Sequence variants of a minibinder against a response regulatory domain

The starting design is an 80-residue minibinder that lays two helices against a response regulatory domain-containing protein from Alphaproteobacteria.

Target sequence: MIPAPPDGSTGMPADVLIVEDDPIIAIDFEDRLLGFGVRSVRTVGSVAQALAAITARAPDFALLDVELGREKSFAVADRLAAAQIPFVFVTGYGAEDRIAPEFKTRPRLQKPCSSEALEAALRSGGA

Starting binder sequence: SRREKGREMLAIVYRAVDQRSRQIVRESESPEEQLREYEKMVATAREMAQFFIETFGLDETLEEVDAEFARRFRRAQAAQ

Predicted structure:
Amino acid sequence: MIPAPPDGSTGMPADVLIVEDDPIIAIDFEDRLLGFGVRSVRTVGSVAQALAAITARAPDFALLDVELGREKSFAVADRLAAAQIPFVFVTGYGAEDRIAPEFKTRPRLQKPCSSEALEAALRSGGA
Amino acid sequence: SRREKGREMLAIVYRAVDQRSRQIVRESESPEEQLREYEKMVATAREMAQFFIETFGLDETLEEVDAEFARRFRRAQAAQ
């Protein structure tokens, strides 16, 4: 419905950090984000890599997998919140019970998900 | 159409499998590591393909999808 207006990127973050250790999921997200008009996408697969990426250049938005291998991403969530960087949690089907209580009101996205759900999550900016 | 959109989503899964297969072949240090990484790749890719098949009413079976994953991996091995 909406044409491609000059301001169609309002509410669409320019620089997105994907924190995801599964390469297939990361590739899928990156491909879709670029298709939505996101200008820069970085992908990291661990808590340590995510924290380093945020320090090097704060992103405009993050997709944050709750589980990164055997570690949880809550330290990354804390850092993003402290820097006021919007983000959504990404969870597998049936894994929503594993989100820590302090994060249960955060926006979240199941994977795999429709392009509409993913785009809506980015447009709402976690805020 | 709904099915056309579903085939597009499945194509994205196959493209991701192609890219990951090349990484696995390039980076694995042993046949055992290569097999582990292949099995992890396919487990995720199958779940994604199943989701799109069900969501968009596609006719593909998971058996056909698994065969396609294997074909693409063999192609990556041969290109090395």

On the binder's first helix, Arg15 forms a salt bridge with target Asp31, while Ala16, Gln19 and Arg20 cover a nonpolar helical patch made of target Pro23, Ile24 and Ile27. On the second, Met41, Thr44 and Met48 gather around target Ile24, and Phe51 rests on the target loop at Pro112 and Cys113. All structures and mutation effects here are computed, not measured. Each step is compared with the parent, the best design up to that point.

The M48Y variant is predicted to be a stronger binder than the starting design. Methionine lies against target Ile24 and Asp28, whereas tyrosine meets Ile25, Asp28 and Pro112. The ring probably does better at spanning the space between the target's helix and the neighboring loop. This variant becomes the parent.

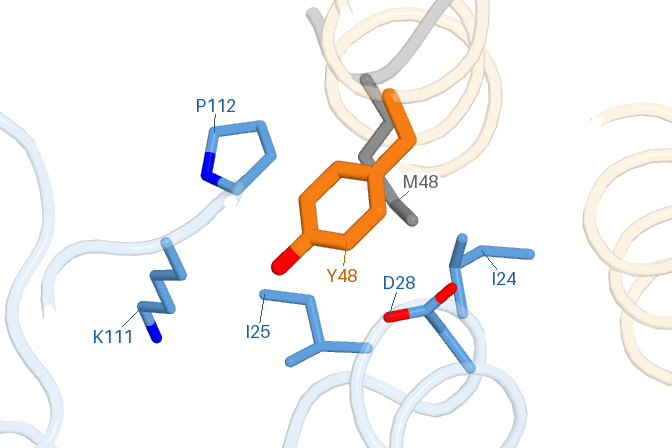
M48Y, with the old side chain in gray, the new one in orange, and target Ile24, Ile25, Asp28, Lys111 and Pro112 in blue. Here and below, any dashes link polar atoms that lie close in one sampled model; the description keeps to bonds found in a majority of the models.

For A16N/A45F, predicted affinity falls sharply. In the parent, Ala16 sits against target Ile24 and Ile27, and Ala45 only grazes Ile24. The variant cannot be placed reliably on the target. A polar amide on a nonpolar patch or a bulky ring in a small space could each be responsible.

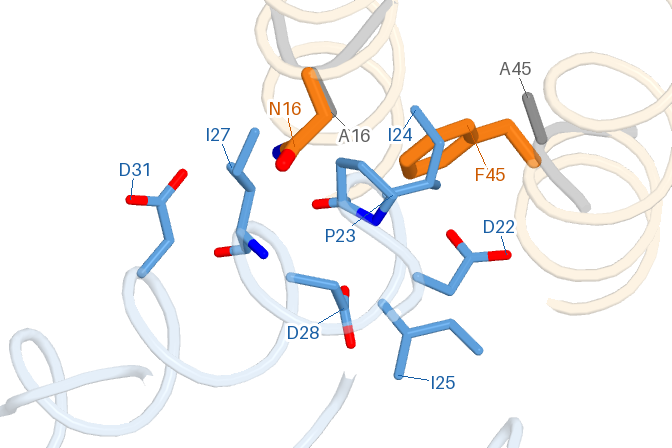
A16N/A45F laid onto the parent's pose, near target Ile24, Ile25 and Ile27.

Owing to E47A, the modelled complex weakens greatly. Glutamate and alanine at this second-helix position both make only glancing contact with target Pro112, and binder Tyr48 gains a contact with target Lys111. The contacts do not explain the loss, and Glu47 stays.

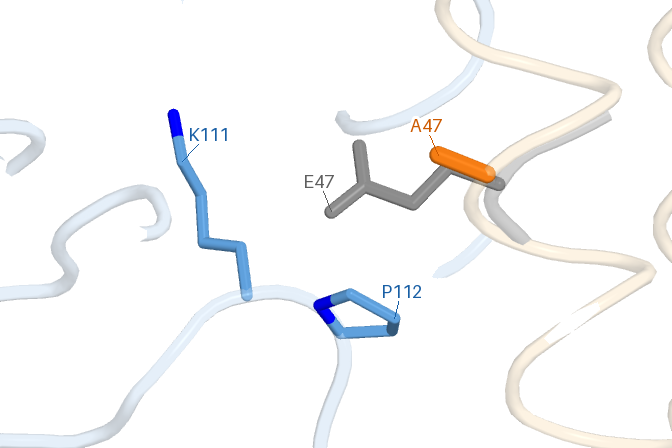
E47A beside target Lys111 and Pro112.

Were the binder to take on I12H/Q19Y, the expected result would be little change in binding. Ile12 lies against target Asp28 and Asp31, while histidine keeps only Asp31 and hydrogen-bonds to it. Tyr19 covers target Ile27 as glutamine does, and binder Ala16 loses touch with target Ile24. Gains and losses may cancel, and neither mutation is kept.

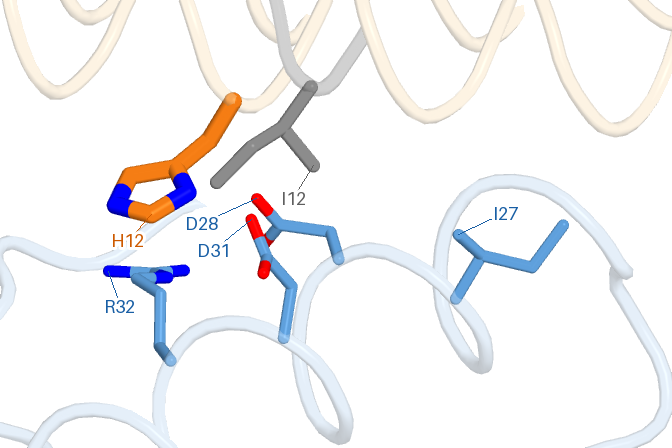
I12H with target Ile27, Asp28, Asp31 and Arg32.

The T44D variant is predicted to bind far more weakly than the parent. Thr44 hydrogen-bonds to target Asp22 and nestles against Ile24 and Ile25, a setting suited to its hydroxyl and methyl groups. No dependable arrangement emerges with aspartate, plausibly because it brings a negative charge up to Asp22 and offers the isoleucines little nonpolar surface.

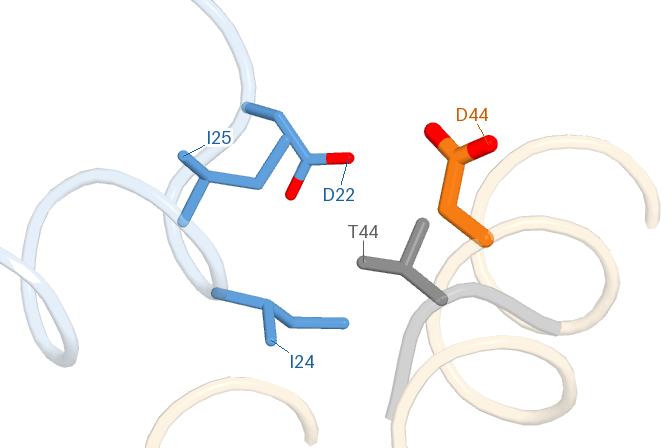
T44D with target Asp22, Ile24 and Ile25.

For V17T, computed affinity falls relative to the parent. Either side chain at this first-helix position just brushes target Ile24, so the contacts offer no explanation. A hydroxyl might disturb the binder's own packing, but that is conjecture.

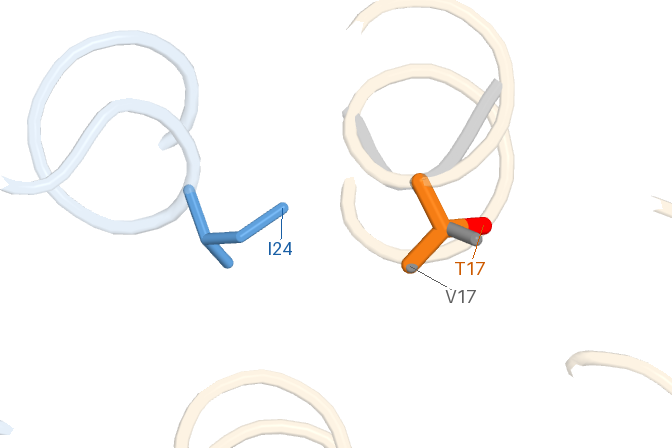
V17T near target Ile24.

With Q19R/R20E, the predicted complex strengthens. Arg19 preserves the contact with target Ile27 and adds a salt bridge to Glu30. Glu20 stays on target Pro23 but lacks the Ile24 contact that Arg20 makes. The new charge pair on this acidic helix is a likely contributor, although neither mutation is tested alone. Both pass into the parent.

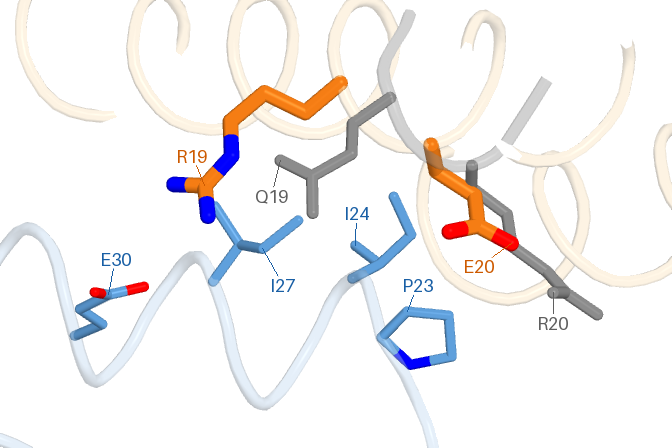
Q19R/R20E with target Pro23, Ile24, Ile27 and Glu30.

Introducing F51R would bring a large predicted loss of binding. In the current parent, Phe51 leans on target Tyr93, Pro112 and Cys113, and with arginine the binder's placement becomes uncertain. A flexible, charged side chain seems a poor substitute for a ring on this largely nonpolar surface.

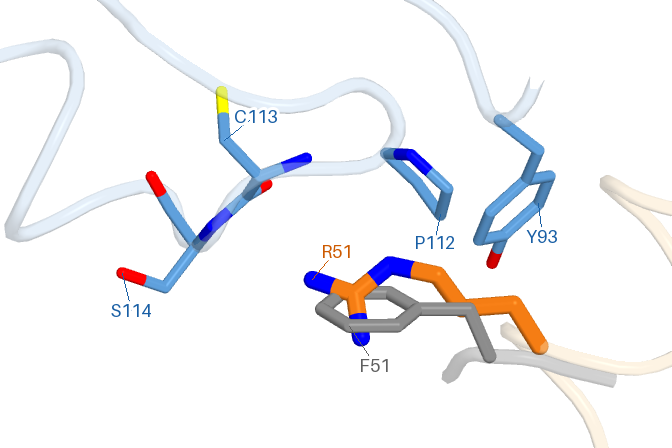
F51R with target Tyr93, Pro112, Cys113 and Ser114.

The M9D variant is a stronger binder than the parent in the prediction. Met9, on the first helix, simply rests against target Arg32. Aspartate forms a salt bridge and a backbone hydrogen bond with Arg32, and hydrogen-bonds to both the side chain and backbone of target Ser115. Elsewhere, binder Phe52 picks up target Arg32 and Cys113, and target Ile24 gains binder Glu20 while losing Ala16. This polar corner appears to reward a hydrogen-bonding partner, and Asp9 is carried forward.

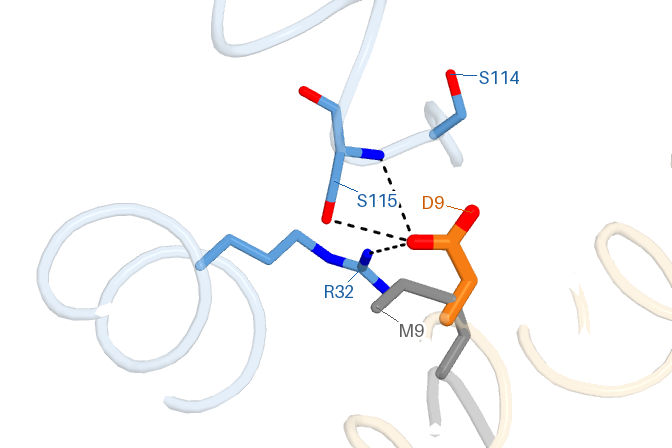
M9D with target Arg32, Ser114 and Ser115.

For I12Y/Y48W, predicted affinity stays about level. Tyr12 holds target Asp31 and Arg32 but gives up Asp28. Trp48 also leaves Asp28, keeping target Ile25 and Pro112 and reaching Phe29, Lys111 and Cys113, while binder Ala16 regains target Ile24. The wider reach brings no net benefit in this pairing, so the parent stands.

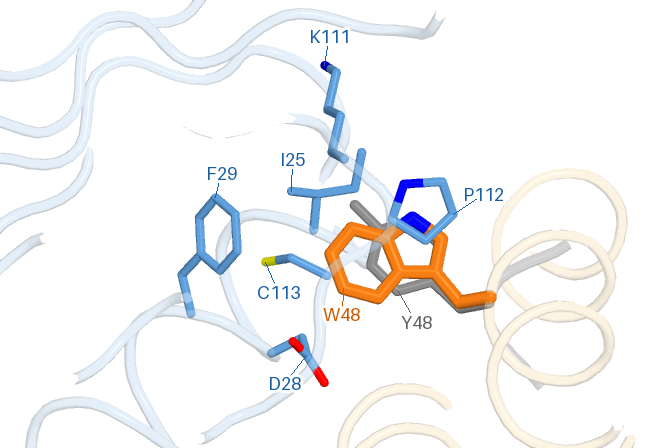
Y48W with target Ile25, Asp28, Phe29, Lys111, Pro112 and Cys113.

After F51W, the modelled complex holds about as well as before. Tryptophan retains phenylalanine's contacts with target Pro112 and Cys113 and adds Tyr93, which Phe51 does not reach in this parent. Either aromatic ring apparently serves the loop, and Phe51 remains.

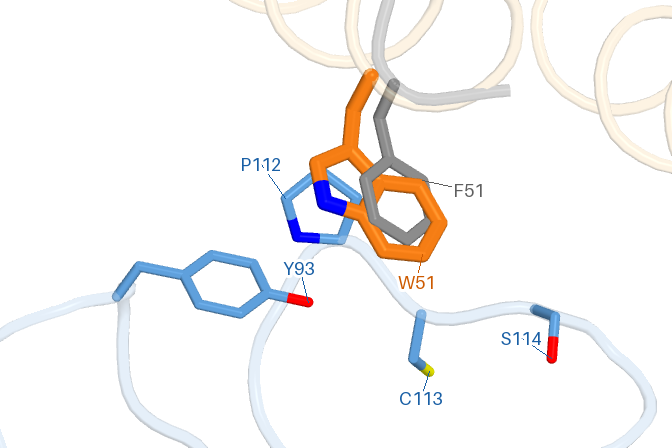
F51W with target Tyr93, Pro112, Cys113 and Ser114.

Were the binder to carry D9Q, predicted binding would be essentially unchanged. Glutamine loses the salt bridge but hydrogen-bonds to target Arg32, Ser115 and, newly, Glu116. This suggests that hydrogen bonding, more than charge, gives aspartate its advantage over methionine. The parent keeps Asp9.

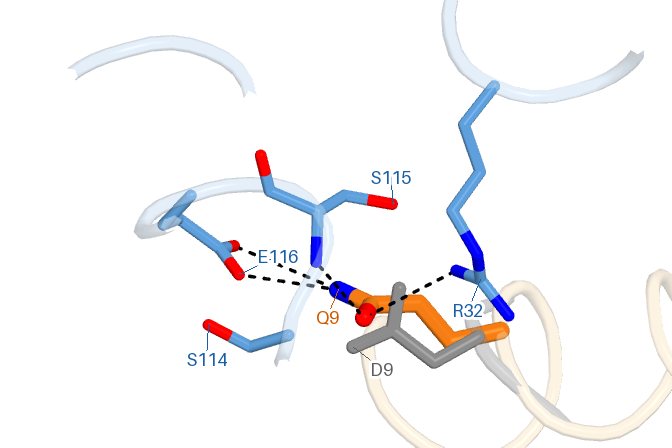
D9Q with target Arg32, Ser114, Ser115 and Glu116.

The R19L/F51R variant is computed to be a weaker binder than the parent. Leu19 still covers target Ile27 but cannot pair with Glu30. Arg51 keeps target Pro112 and trades Cys113 for Tyr93. Binder Phe52 exchanges target Arg32 for Pro112, and binder Asp9 gains target Ser114. Arg51 is accommodated in a defined pose this time, perhaps helped by Asp9, but the cost cannot be divided between the missing ring and the missing salt bridge.

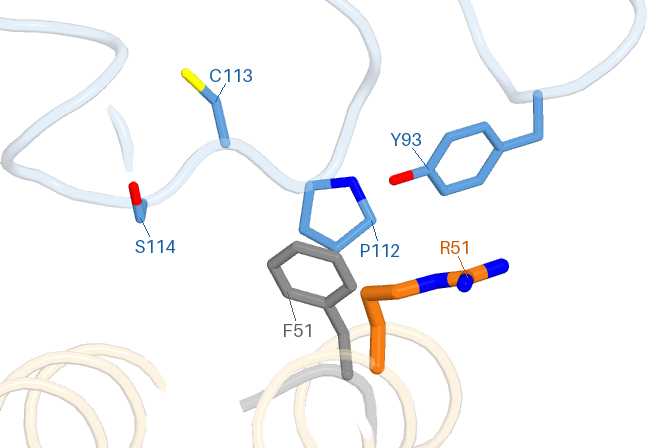
F51R near target Tyr93, Pro112, Cys113 and Ser114.

For A16E/F56Y, expected affinity drops steeply. Glu16 keeps alanine's contact with target Ile27 but puts its carboxylate close to Asp28 and Asp31. On the second helix, Phe56 lies against target Ser114, whereas tyrosine only skims Ser114, Ser115 and Glu116. Binder Asp9 also loses its backbone hydrogen bond with target Arg32, and binder Ile12 parts from target Asp28 and Arg32. Charge repulsion is a plausible cause, though Tyr56 may share the blame.

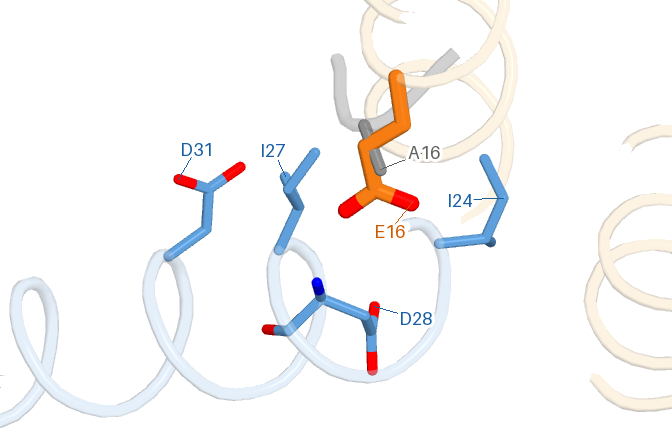
A16E with target Ile24, Ile27, Asp28 and Asp31.

With I12V, the complex is predicted to remain about as stable as before. Valine meets target Asp28, Asp31 and Arg32 just as isoleucine does, so the extra carbon seems dispensable. The parent retains Ile12.

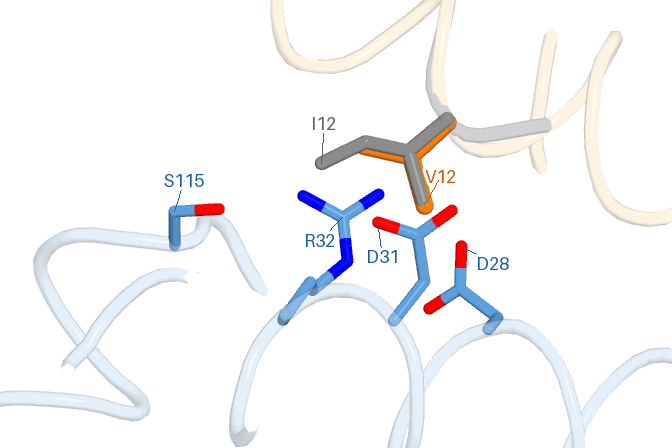
I12V with target Asp28, Asp31, Arg32 and Ser115.

Taking on V13K/F52N would cost the binder heavily in predicted binding. Val13 sits at the margin of target Asp28 and Arg32, while Phe52 fits against target Arg32, Cys113 and Ser114. The variant has no trustworthy bound structure. Removing the ring may leave a gap, and lysine may be unwelcome near Arg32, but these effects are not separated.

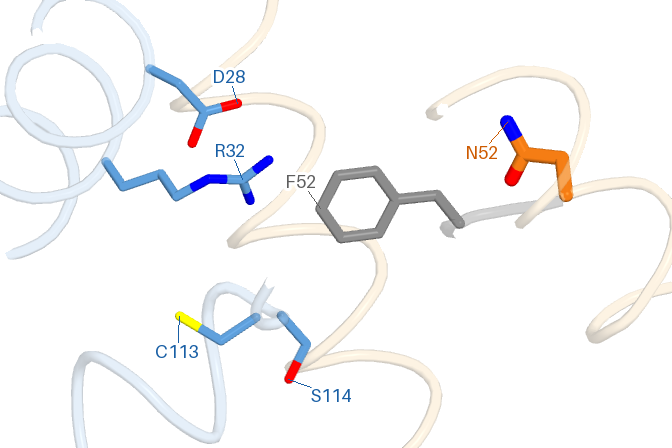
F52N laid onto the parent's pose, with target Asp28, Arg32, Cys113 and Ser114.

The best design of the series carries M9D/Q19R/R20E/M48Y. It is predicted to bind far better than the starting design, and its interface is modelled with confidence.

Final binder sequence: SRREKGREDLAIVYRAVDRESRQIVRESESPEEQLREYEKMVATAREYAQFFIETFGLDETLEEVDAEFARRFRRAQAAQ

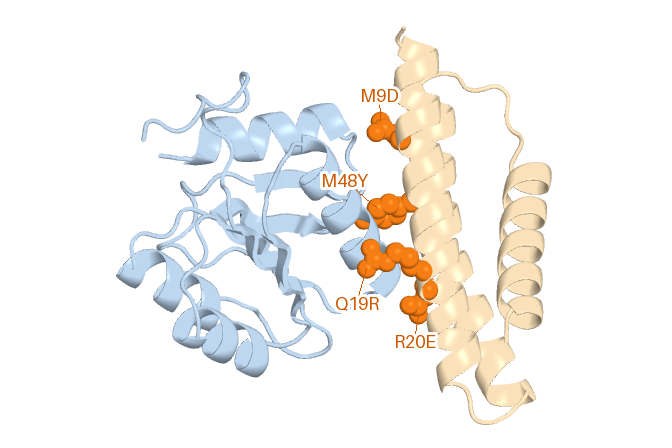
The final complex, with the target in pale blue, the binder in pale orange and the side chains that differ from the start as orange spheres.

The predictions favor a binder with a nonpolar center and matched polar edges. Over target Ile24, Ile25 and Ile27, that means a small Ala16, a hydrophobic Met41 and a Thr44 that also hydrogen-bonds to target Asp22. Along the target loop from Pro112 to Ser114, it means aromatic rings at binder positions 48, 51, 52 and 56, with tryptophan tolerated at 51 and, alongside Tyr12, at 48. At the edges, binder Arg15 and Arg19 pair with target Asp31 and Glu30, Glu20 rests on target Pro23 and Ile24, and aspartate or glutamine at position 9 engages target Arg32 and Ser115. Binder position 12 appears permissive.

The predictions argue against aspartate at binder position 44 and arginine at 51. Less directly, since the evidence comes from paired mutations, they also disfavor larger polar residues at 16 and loss of the ring at 52. Binder Val17 and Glu47 are worth keeping, even though they make little contact with the target.